# Substitutions in a nanobody directed at a TfoX/Sxy family protein

The starting design was a 126-residue nanobody (VHH), modelled against a TfoX/Sxy family protein from Hyphomicrobiales. It sat across a helix near the target's N-terminus and the loop that follows, using all three complementarity-determining regions (CDRs) and part of its framework. All structures and changes in binding described here came from computational assessment of predicted interfaces, and none was measured.

Target sequence: MDQDQADELFAAFGPVRVKRMFGGHGLYADGVMFGLVADDEIFLKAGPSNAPDFDAEGLGPFAYDTKTGRHVMTSYRRAPERALDDPDEMAAWARRSLAAAKAGKTPKPRSEKRPRKNAAE

Starting nanobody sequence: QVQLQESGGGLVQPGGSLRLSCAASGFTTSEASLYWVRQAPEKGLEWVSTIQKYQSNAYYKDSVKGRFTVSRDNAKNTLYLQMNSLKPEDAAQYYCAKNYKYHEPKNQGEQKLFYRGQGTQVTVSS

Backbone model:
């Protein structure tokens, strides 16, 4: 994904900066990463506030293979296909993901271990 | 090289209108997606409107739909934001913005997200 494609896709959301990162590209708004692109697929940040939206549509997490095994990033979930063709729909999802990404910047106690969530984030 | 210069702000009463201008140089406005963003005191930057390259499709924040219209004059290389039925919550510093090209992180400080001008102030008395 290049910057021109992001400008089209997120036209109803606002300015999105595309940055190269390991294995793909990061999607940034307000200086915060809210999504990523890998293998021509878009994944959006999921947290407690918006994870049910992804669950309701069966939208799975980002996963990739390395020489050492398969890695699953449960905090990044596939964007619904309809959002790829509808900037207003994409904007709704992107706003919730940006909010989730900003909420994740608040420090949380490390002594509270949640099953599987601490390992994936 | 890329320069954006906002103007047209001022003080208006609620229900009034303003037309903001964004004079561009260093690029052709019809070949870029351009944005209006705003910042009120003690708030972050807020997206207002997008005009897409070539086809000039426009998108708006829900709270300004039907009141604001973005447009482009290609002959003057200038972007406009017509703001009607202004409300106190519209008061802010307004900027026009253009994303950096993918390979241009060093043209501006890494802390900046996009090209923009100095902004123009819109004040709504209420």
């Amino acid at each position: 994904m290049d910057q021109d494609q992001a400008d089209e896709l997120f036209a109803a959301f606002g300015p999105v900066r595309v940055k190269r990162m390991f294995g793909g590209h990061g999607l940034y708004a307000d200086g915060v990463m809210f999504g990523l692109v890998a293998d021509d697929e878009i994944f959006l940040k999921a947290g407690p506030s918006n994870a049910p939206d992804f669950d309701a549509e069966g939208l799975g997490p980002f996963a990739y293979d390395t020489k050492t095994g398969r890695h699953v990033m449960t905090s990044y979930r596939r964007a619904p296909e309809r959002a790829l063709d509808d900037p207003d729909e994409m904007a709704a999802w992107a706003r919730r993901s940006l909010a989730a990404a900003k909420a994740g910047k608040t420090p949380k106690p490390r002594s509270e271990k949640r099953p599987r969530k601490n390992a994936a984030e | 090289q890329v320069q954006l210069q906002e103007s047209g702000g001022g003080l208006v009463q609620p229900g009034g209108s303003l037309r903001l201008s964004c004079a561009a140089s260093g690029f052709t406005t019809s070949e870029a997606s351009l944005y209006w963003v705003r910042q009120a005191p003690e708030k972050g930057l807020e997206w207002v409107s997008t005009i897409q390259k070539y086809q000039s499709n426009a998108y708006y924040k829900d709270s300004v739909k039907g009141r604001f219209t973005v447009s482009r004059d290609n002959a003057k290389n200038t972007l406009y934001l017509q703001m009607n039925s202004l409300k106190p919550e519209d008061a802010a510093q307004y900027y026009c913005a253009k994303n950096y090209k993918y390979h241009e992180p060093k043209n501006q400080g890494e802390q900046k997200l996009f090209y923009r001008g100095q902004g123009t102030q819109v004040t709504v008395s209420s």

Residues are numbered sequentially along each chain, not by an antibody convention. In CDR1, S33 lay against target D7, while Y35 hydrogen-bonded to D7 and rested on target G14 and P15. Framework W47 covered target A12, F13 and G14, and V37 met P15. In CDR2, T50, Q52 and Y59 gathered around target A11, and K53 formed a salt bridge with target D4. CDR3 placed N99 by target Q3, D7 and V16, L113 on target D30, and F114 on target P15.

Each mutant was compared with the parent sequence, meaning the best design up to that point.

## 1. T50V+Y102E

Under T50V+Y102E, the interface was predicted to become much weaker. In the parent, T50 lay against target A11 and hydrogen-bonded to its backbone, whereas Y102 in CDR3 only grazed target R17. The mutant could not be placed reliably on the target. Valine has the shape of threonine without its hydroxyl, so a lost hydrogen bond was a plausible cause, but the new charge at position 102 could also have contributed.

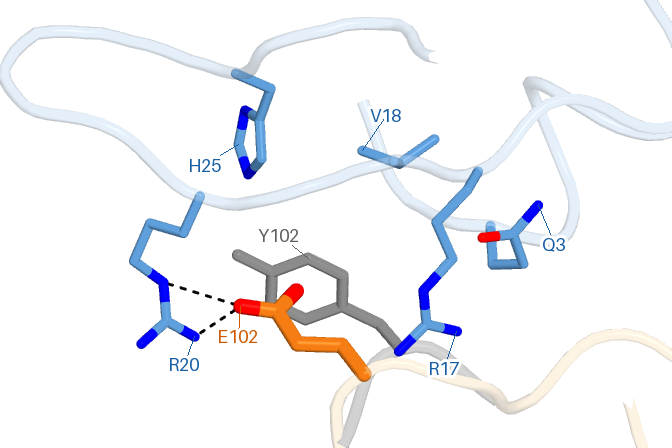
Y102E is shown near target Q3, R17, V18, R20 and H25, with the old side chain in gray, the new one in orange and target residues in blue. Dashes in these pictures mark polar contacts in a single prediction; a bond that most other predictions lack is treated as absent in the text.

## 2. L113K

Predicted binding after L113K was sharply reduced. The CDR3 leucine had rested against target D30, and with lysine no dependable binding arrangement emerged. A lysine might seem a natural partner for that aspartate, but target R17 and K19 also lay in this region and may have made a positive charge unwelcome.

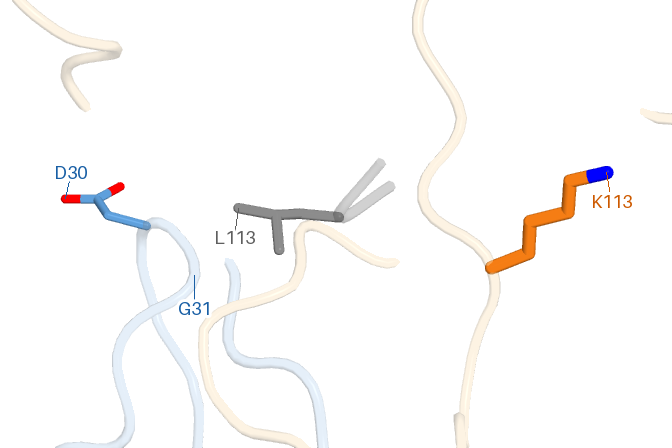
L113K is superimposed on the parent's pose beside target D30 and G31.

## 3. Y102L+E104L

Once Y102L+E104L was made, the nanobody was expected to grip the target far more loosely than the parent did. Of these CDR3 residues, Y102 had only brushed target R17, and E104 had no persistent contact. The mutant's position on the target was uncertain, and such sparse original contacts did not explain so large a loss.

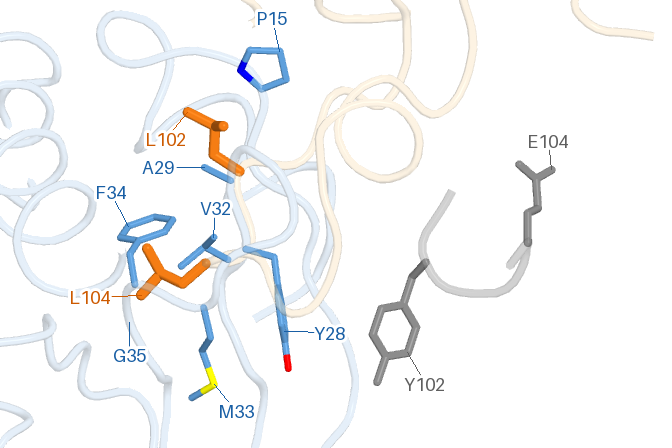
Y102L and E104L are overlaid on the parent's pose, with target residues including P15, Y28, A29 and V32.

## 4. T28R+K106I

With T28R+K106I, the modelled interface became stronger. Position 28 in CDR1 made no lasting contact as either threonine or arginine. In CDR3, K106 had also lacked a steady partner, and I106 touched target R17 only lightly. The clearer change lay elsewhere, as binder Q52 now packed against target E8 and hydrogen-bonded to its side chain and backbone.

Removing a lysine near R17 may have eased repulsion, and the nanobody may have settled differently against the helix, but neither substitution was tested alone. Both were carried forward into the new parent sequence.

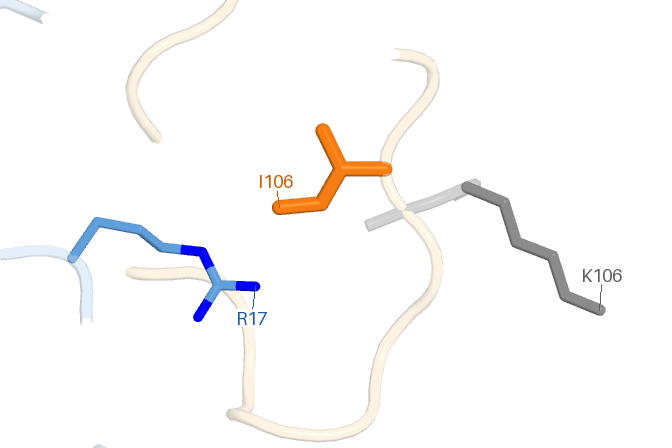
K106I is shown with target R17.

## 5. Y100L+E104K

Binding after Y100L+E104K was computed to be greatly reduced. Both CDR3 residues had been in marginal contact with target R17, and the mutant yielded no trustworthy complex. Reversing a negative charge beside an arginine could have introduced repulsion, although that effect could not be separated from the loss of the aromatic ring at position 100.

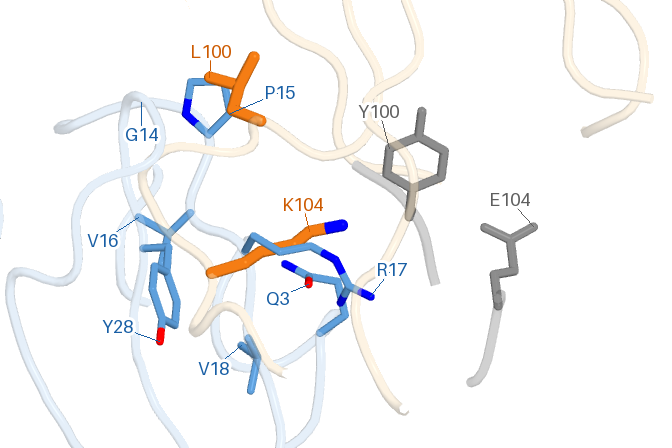
Y100L and E104K are placed on the parent's pose, with target residues including Q3, P15, V16 and R17.

## 6. Y54R

With Y54R in place, the predicted grip was about as tight as the parent's. The CDR2 tyrosine had leaned on target E8, but arginine found no stable partner despite its complementary charge. Binder Q52 also lost its packing and side-chain hydrogen bond with E8, and binder Y59 lost contact with target D88. These interactions therefore appeared dispensable, and the parent sequence was retained.

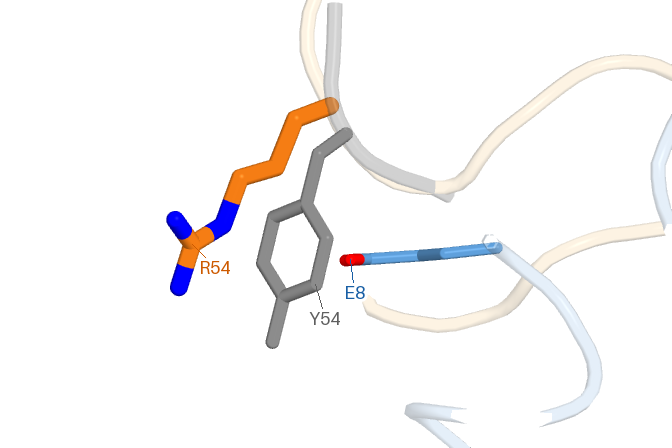
Y54R is shown with target E8.

## 7. Y59K

Under Y59K, the predicted interface weakened severely. This CDR2 tyrosine had spanned target A11 and A12 on one helix and P87 and D88 on another. The lysine mutant had no well-defined placement. A broad ring probably suited the nonpolar alanine and proline surface better than a flexible, charged chain, even with D88 nearby.

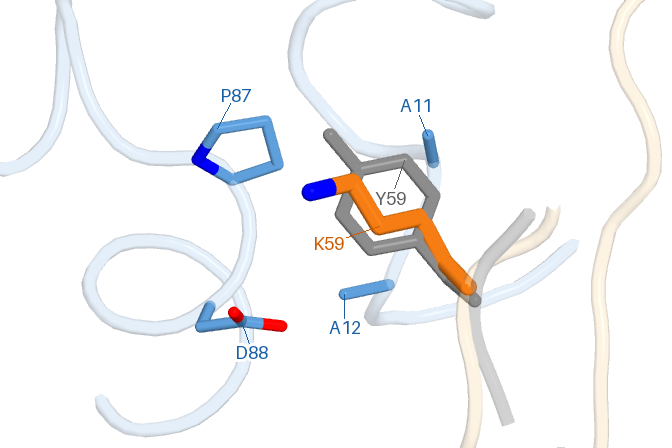
Y59K is shown with target A11, A12, P87 and D88.

## 8. K53G+F114G

Modelled binding after K53G+F114G fell steeply. The glycines removed both the CDR2 side chain that paired with target D4 and the CDR3 ring that covered target P15, and no reliable complex was obtained. Either loss, or the added backbone flexibility of glycine, could have been responsible.

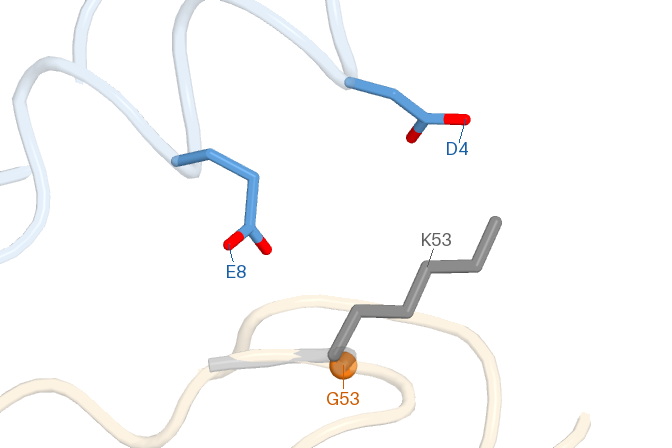
K53G is superimposed on the parent's pose near target D4 and E8.

## 9. S33N+F114W

Once S33N+F114W was introduced, the nanobody was predicted to hold the target much more loosely. S33 had fitted against target D7 and F114 against target P15, but their replacements could not be located with confidence. Both substitutions enlarged a side chain already in contact, which suggested crowding at one or both sites.

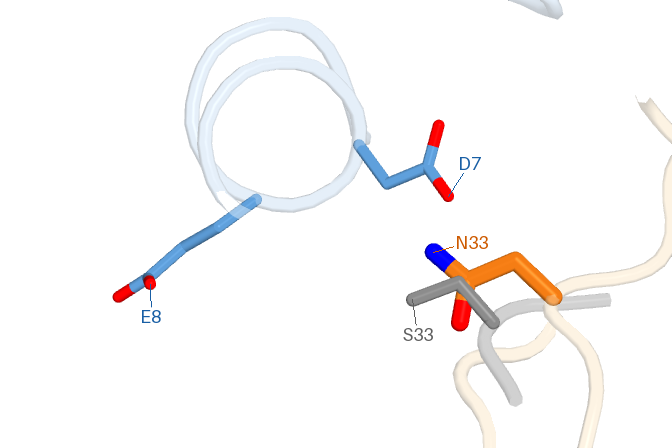
S33N is shown beside target D7 and E8.

## 10. N99D

Under N99D, the computed interface became far weaker. In the parent, N99 in CDR3 touched target Q3 and hydrogen-bonded to target D7 and the backbone of V16. The mutant adopted no convincing orientation. Aspartate is nearly the same size as asparagine, so the likely difficulty was a negative charge placed next to the carboxylate of D7.

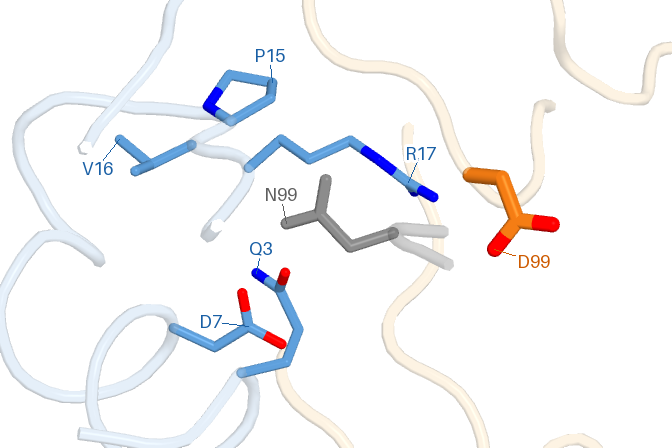
N99D is shown among target Q3, D7, P15, V16 and R17.

## 11. Y102F

Predicted binding after Y102F was essentially unchanged. In this parent, Y102 was more engaged than in the starting design, lying against target V18, R20 and H25 and hydrogen-bonding to R20 and H25. Phenylalanine lost those bonds and packed against target D2, V18 and R20. The hydroxyl thus seemed to add little overall, and the substitution was not carried forward.

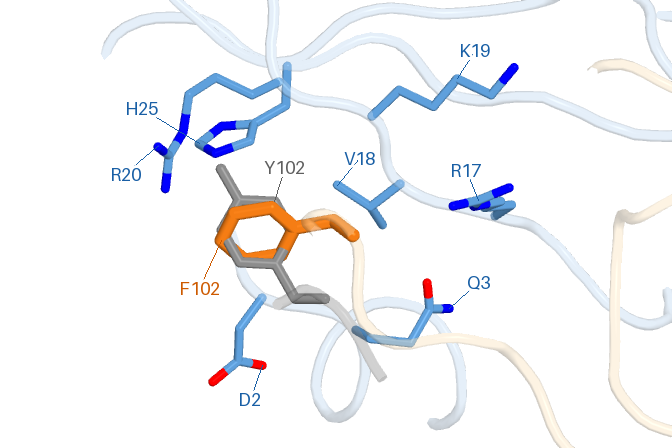
Y102F is shown with target residues including D2, V18, R20 and H25.

## 12. N99D+Y102P

With N99D+Y102P, the expected grip was far looser than the parent's. The pair altered both the asparagine bonded to target D7 and the tyrosine lying on target V18, R20 and H25, leaving the bound arrangement unresolved. Proline may have distorted CDR3, but N99D had caused a large predicted loss by itself, so no separate cost could be assigned to Y102P.

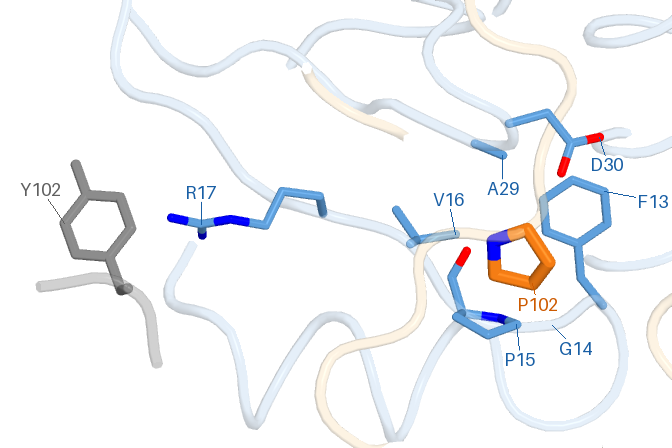
Y102P is overlaid on the parent's pose, with target residues including P15, V16, R17 and D30.

## 13. K53G+Y100K

Under K53G+Y100K, the interface was modelled as much weaker. Glycine could not maintain the salt bridge to target D4, and lysine replaced a tyrosine that had skimmed target Q3 and R17. No dependable structure showed the new contacts. Repulsion from R17 was one possible explanation, and a more flexible CDR2 was another.

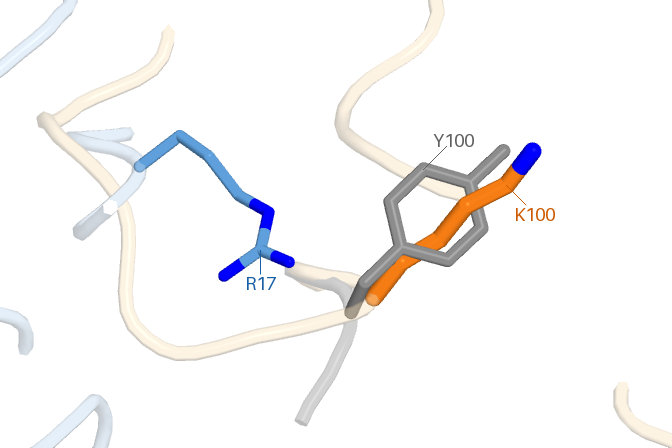
Y100K is placed on the parent's pose with target R17.

## 14. Y35Q+Y102T

Binding after Y35Q+Y102T was predicted to drop markedly. Y35 had combined a hydrogen bond to target D7 with ring packing over target G14 and P15, while Y102 had reached target V18, R20 and H25. The mutant could not be positioned with any certainty. Glutamine can form hydrogen bonds but would probably cover the loop less well, although the loss of either ring might have mattered.

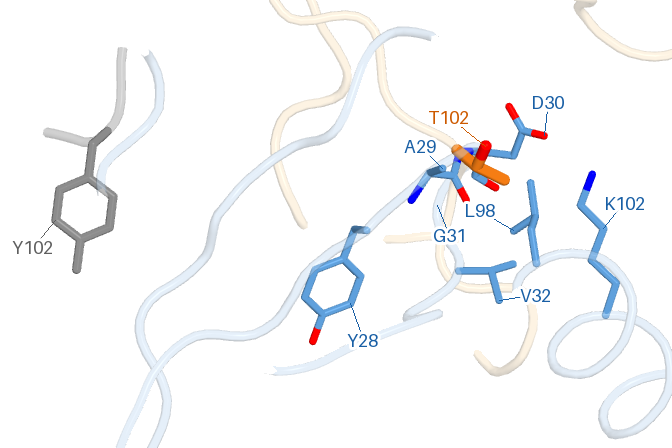
Y102T is superimposed on the parent's pose, with target residues including Y28, A29, D30 and G31.

## 15. L113D

Once L113D was made, the nanobody was predicted to grip the target more tightly than the parent did. Leucine had simply rested on target D30, whereas aspartate hydrogen-bonded to the backbone of target D30 and G31 and packed against target R17. The gain came even though binder Q52 lost its packing and side-chain bond with target E8, and binder Y59 left target D88.

A carboxylate can accept hydrogen bonds from backbone amides and complement a nearby arginine. This reading also fitted the opposite result with lysine, suggesting that the loop's backbone and basic surroundings mattered more than the charge on D30. L113D joined the parent sequence.

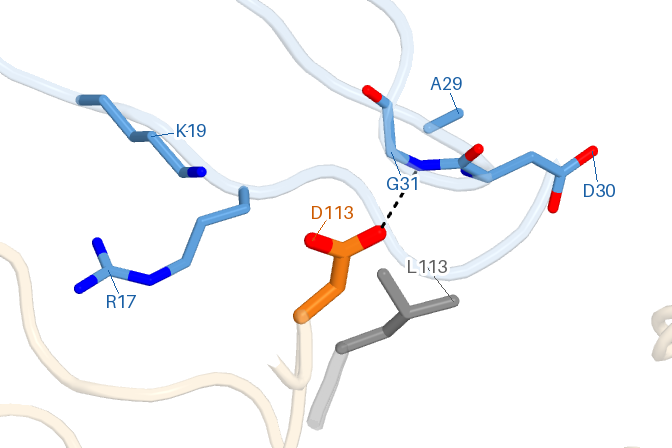
L113D is shown with target R17, K19, A29, D30 and G31.

## 16. K53H

Under K53H, the predicted interface became neither appreciably stronger nor weaker. The salt bridge to target D4 disappeared, and histidine made only glancing contact with target E8. The bridge therefore appeared inessential, implying that the losses in the K53G mutants owed more to their accompanying substitutions or to glycine itself. The parent kept K53.

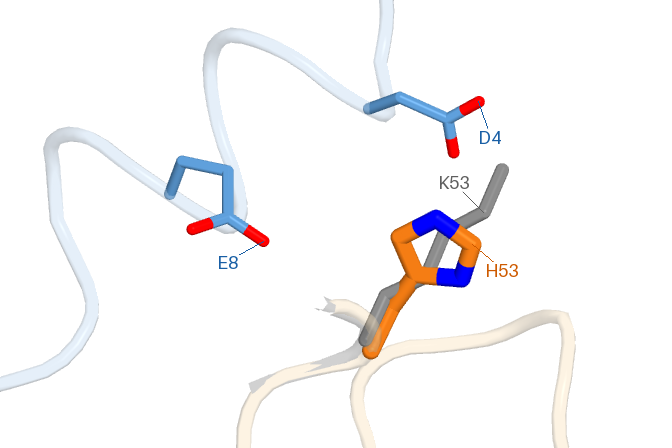
K53H is shown near target D4 and E8.

## 17. N99V

Computed binding after N99V was improved. Asparagine had packed against target Q3 and P15 and hydrogen-bonded to target D7 and the V16 backbone. Valine gave up those bonds, kept the packing and extended it to target R17. Elsewhere, binder Y102 lost its hydrogen bond to target H25.

A polar group must shed water to enter an interface, and the asparagine's bonds may barely have repaid that cost. A compact nonpolar residue would avoid the penalty, whereas aspartate would increase it, consistent with the N99D result. N99V was carried forward.

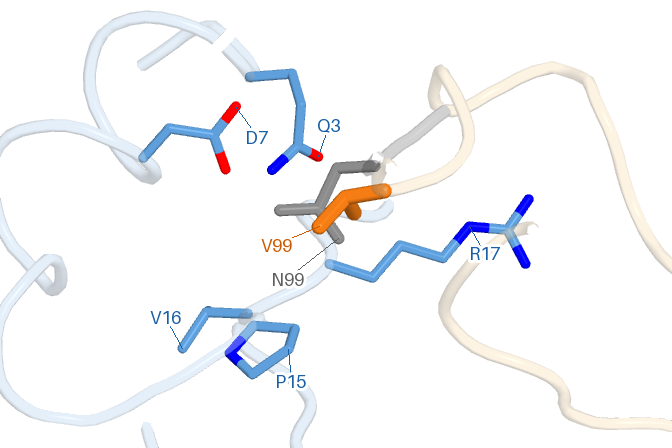
N99V is shown among target Q3, D7, P15, V16 and R17.

## The resulting design and the preferences of the target

The best design in the series was T28R+N99V+K106I+L113D. Its predicted binding was far better than that of the starting design, and its interface was modelled with confidence.

Final nanobody sequence: QVQLQESGGGLVQPGGSLRLSCAASGFRTSEASLYWVRQAPEKGLEWVSTIQKYQSNAYYKDSVKGRFTVSRDNAKNTLYLQMNSLKPEDAAQYYCAKVYKYHEPINQGEQKDFYRGQGTQVTVSS

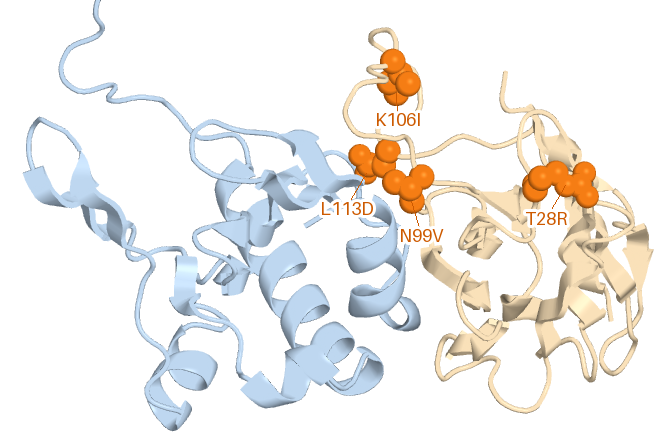
The whole final complex is shown with the target in pale blue, the nanobody in pale orange and side chains that differ from the start as orange spheres.

The predictions favored a binder that covered the target's small residues from A11 to P15 with aromatic and nonpolar side chains. Binder Y35, V37, W47, Y59 and F114 supplied this surface, with hydrogen bonds from Y35 to target D7 and from T50 to the target A11 backbone. Of these positions, only 59 was tested alone, and it strongly preferred tyrosine to lysine.

In CDR3, the predictions favored a compact nonpolar side chain at position 99 and an aspartate at 113 to engage the backbone of target D30 and G31. Target R17 became a focus of the final interface, contacted by binder V99, Y100 and D113 and hydrogen-bonded by the backbones of E104 and K112. T28R and K106I were supported only as a pair. Positions 53, 54 and 102 tolerated histidine, arginine and phenylalanine respectively, so a visible salt bridge or hydrogen bond did not always mark an essential residue.

The clearest features to avoid were a negative charge at binder position 99 and lysine at 59 or 113. Less directly, the paired substitutions argued against stripping aromatic rings from the interface, enlarging side chains already in close contact, or adding positive charge near target R17.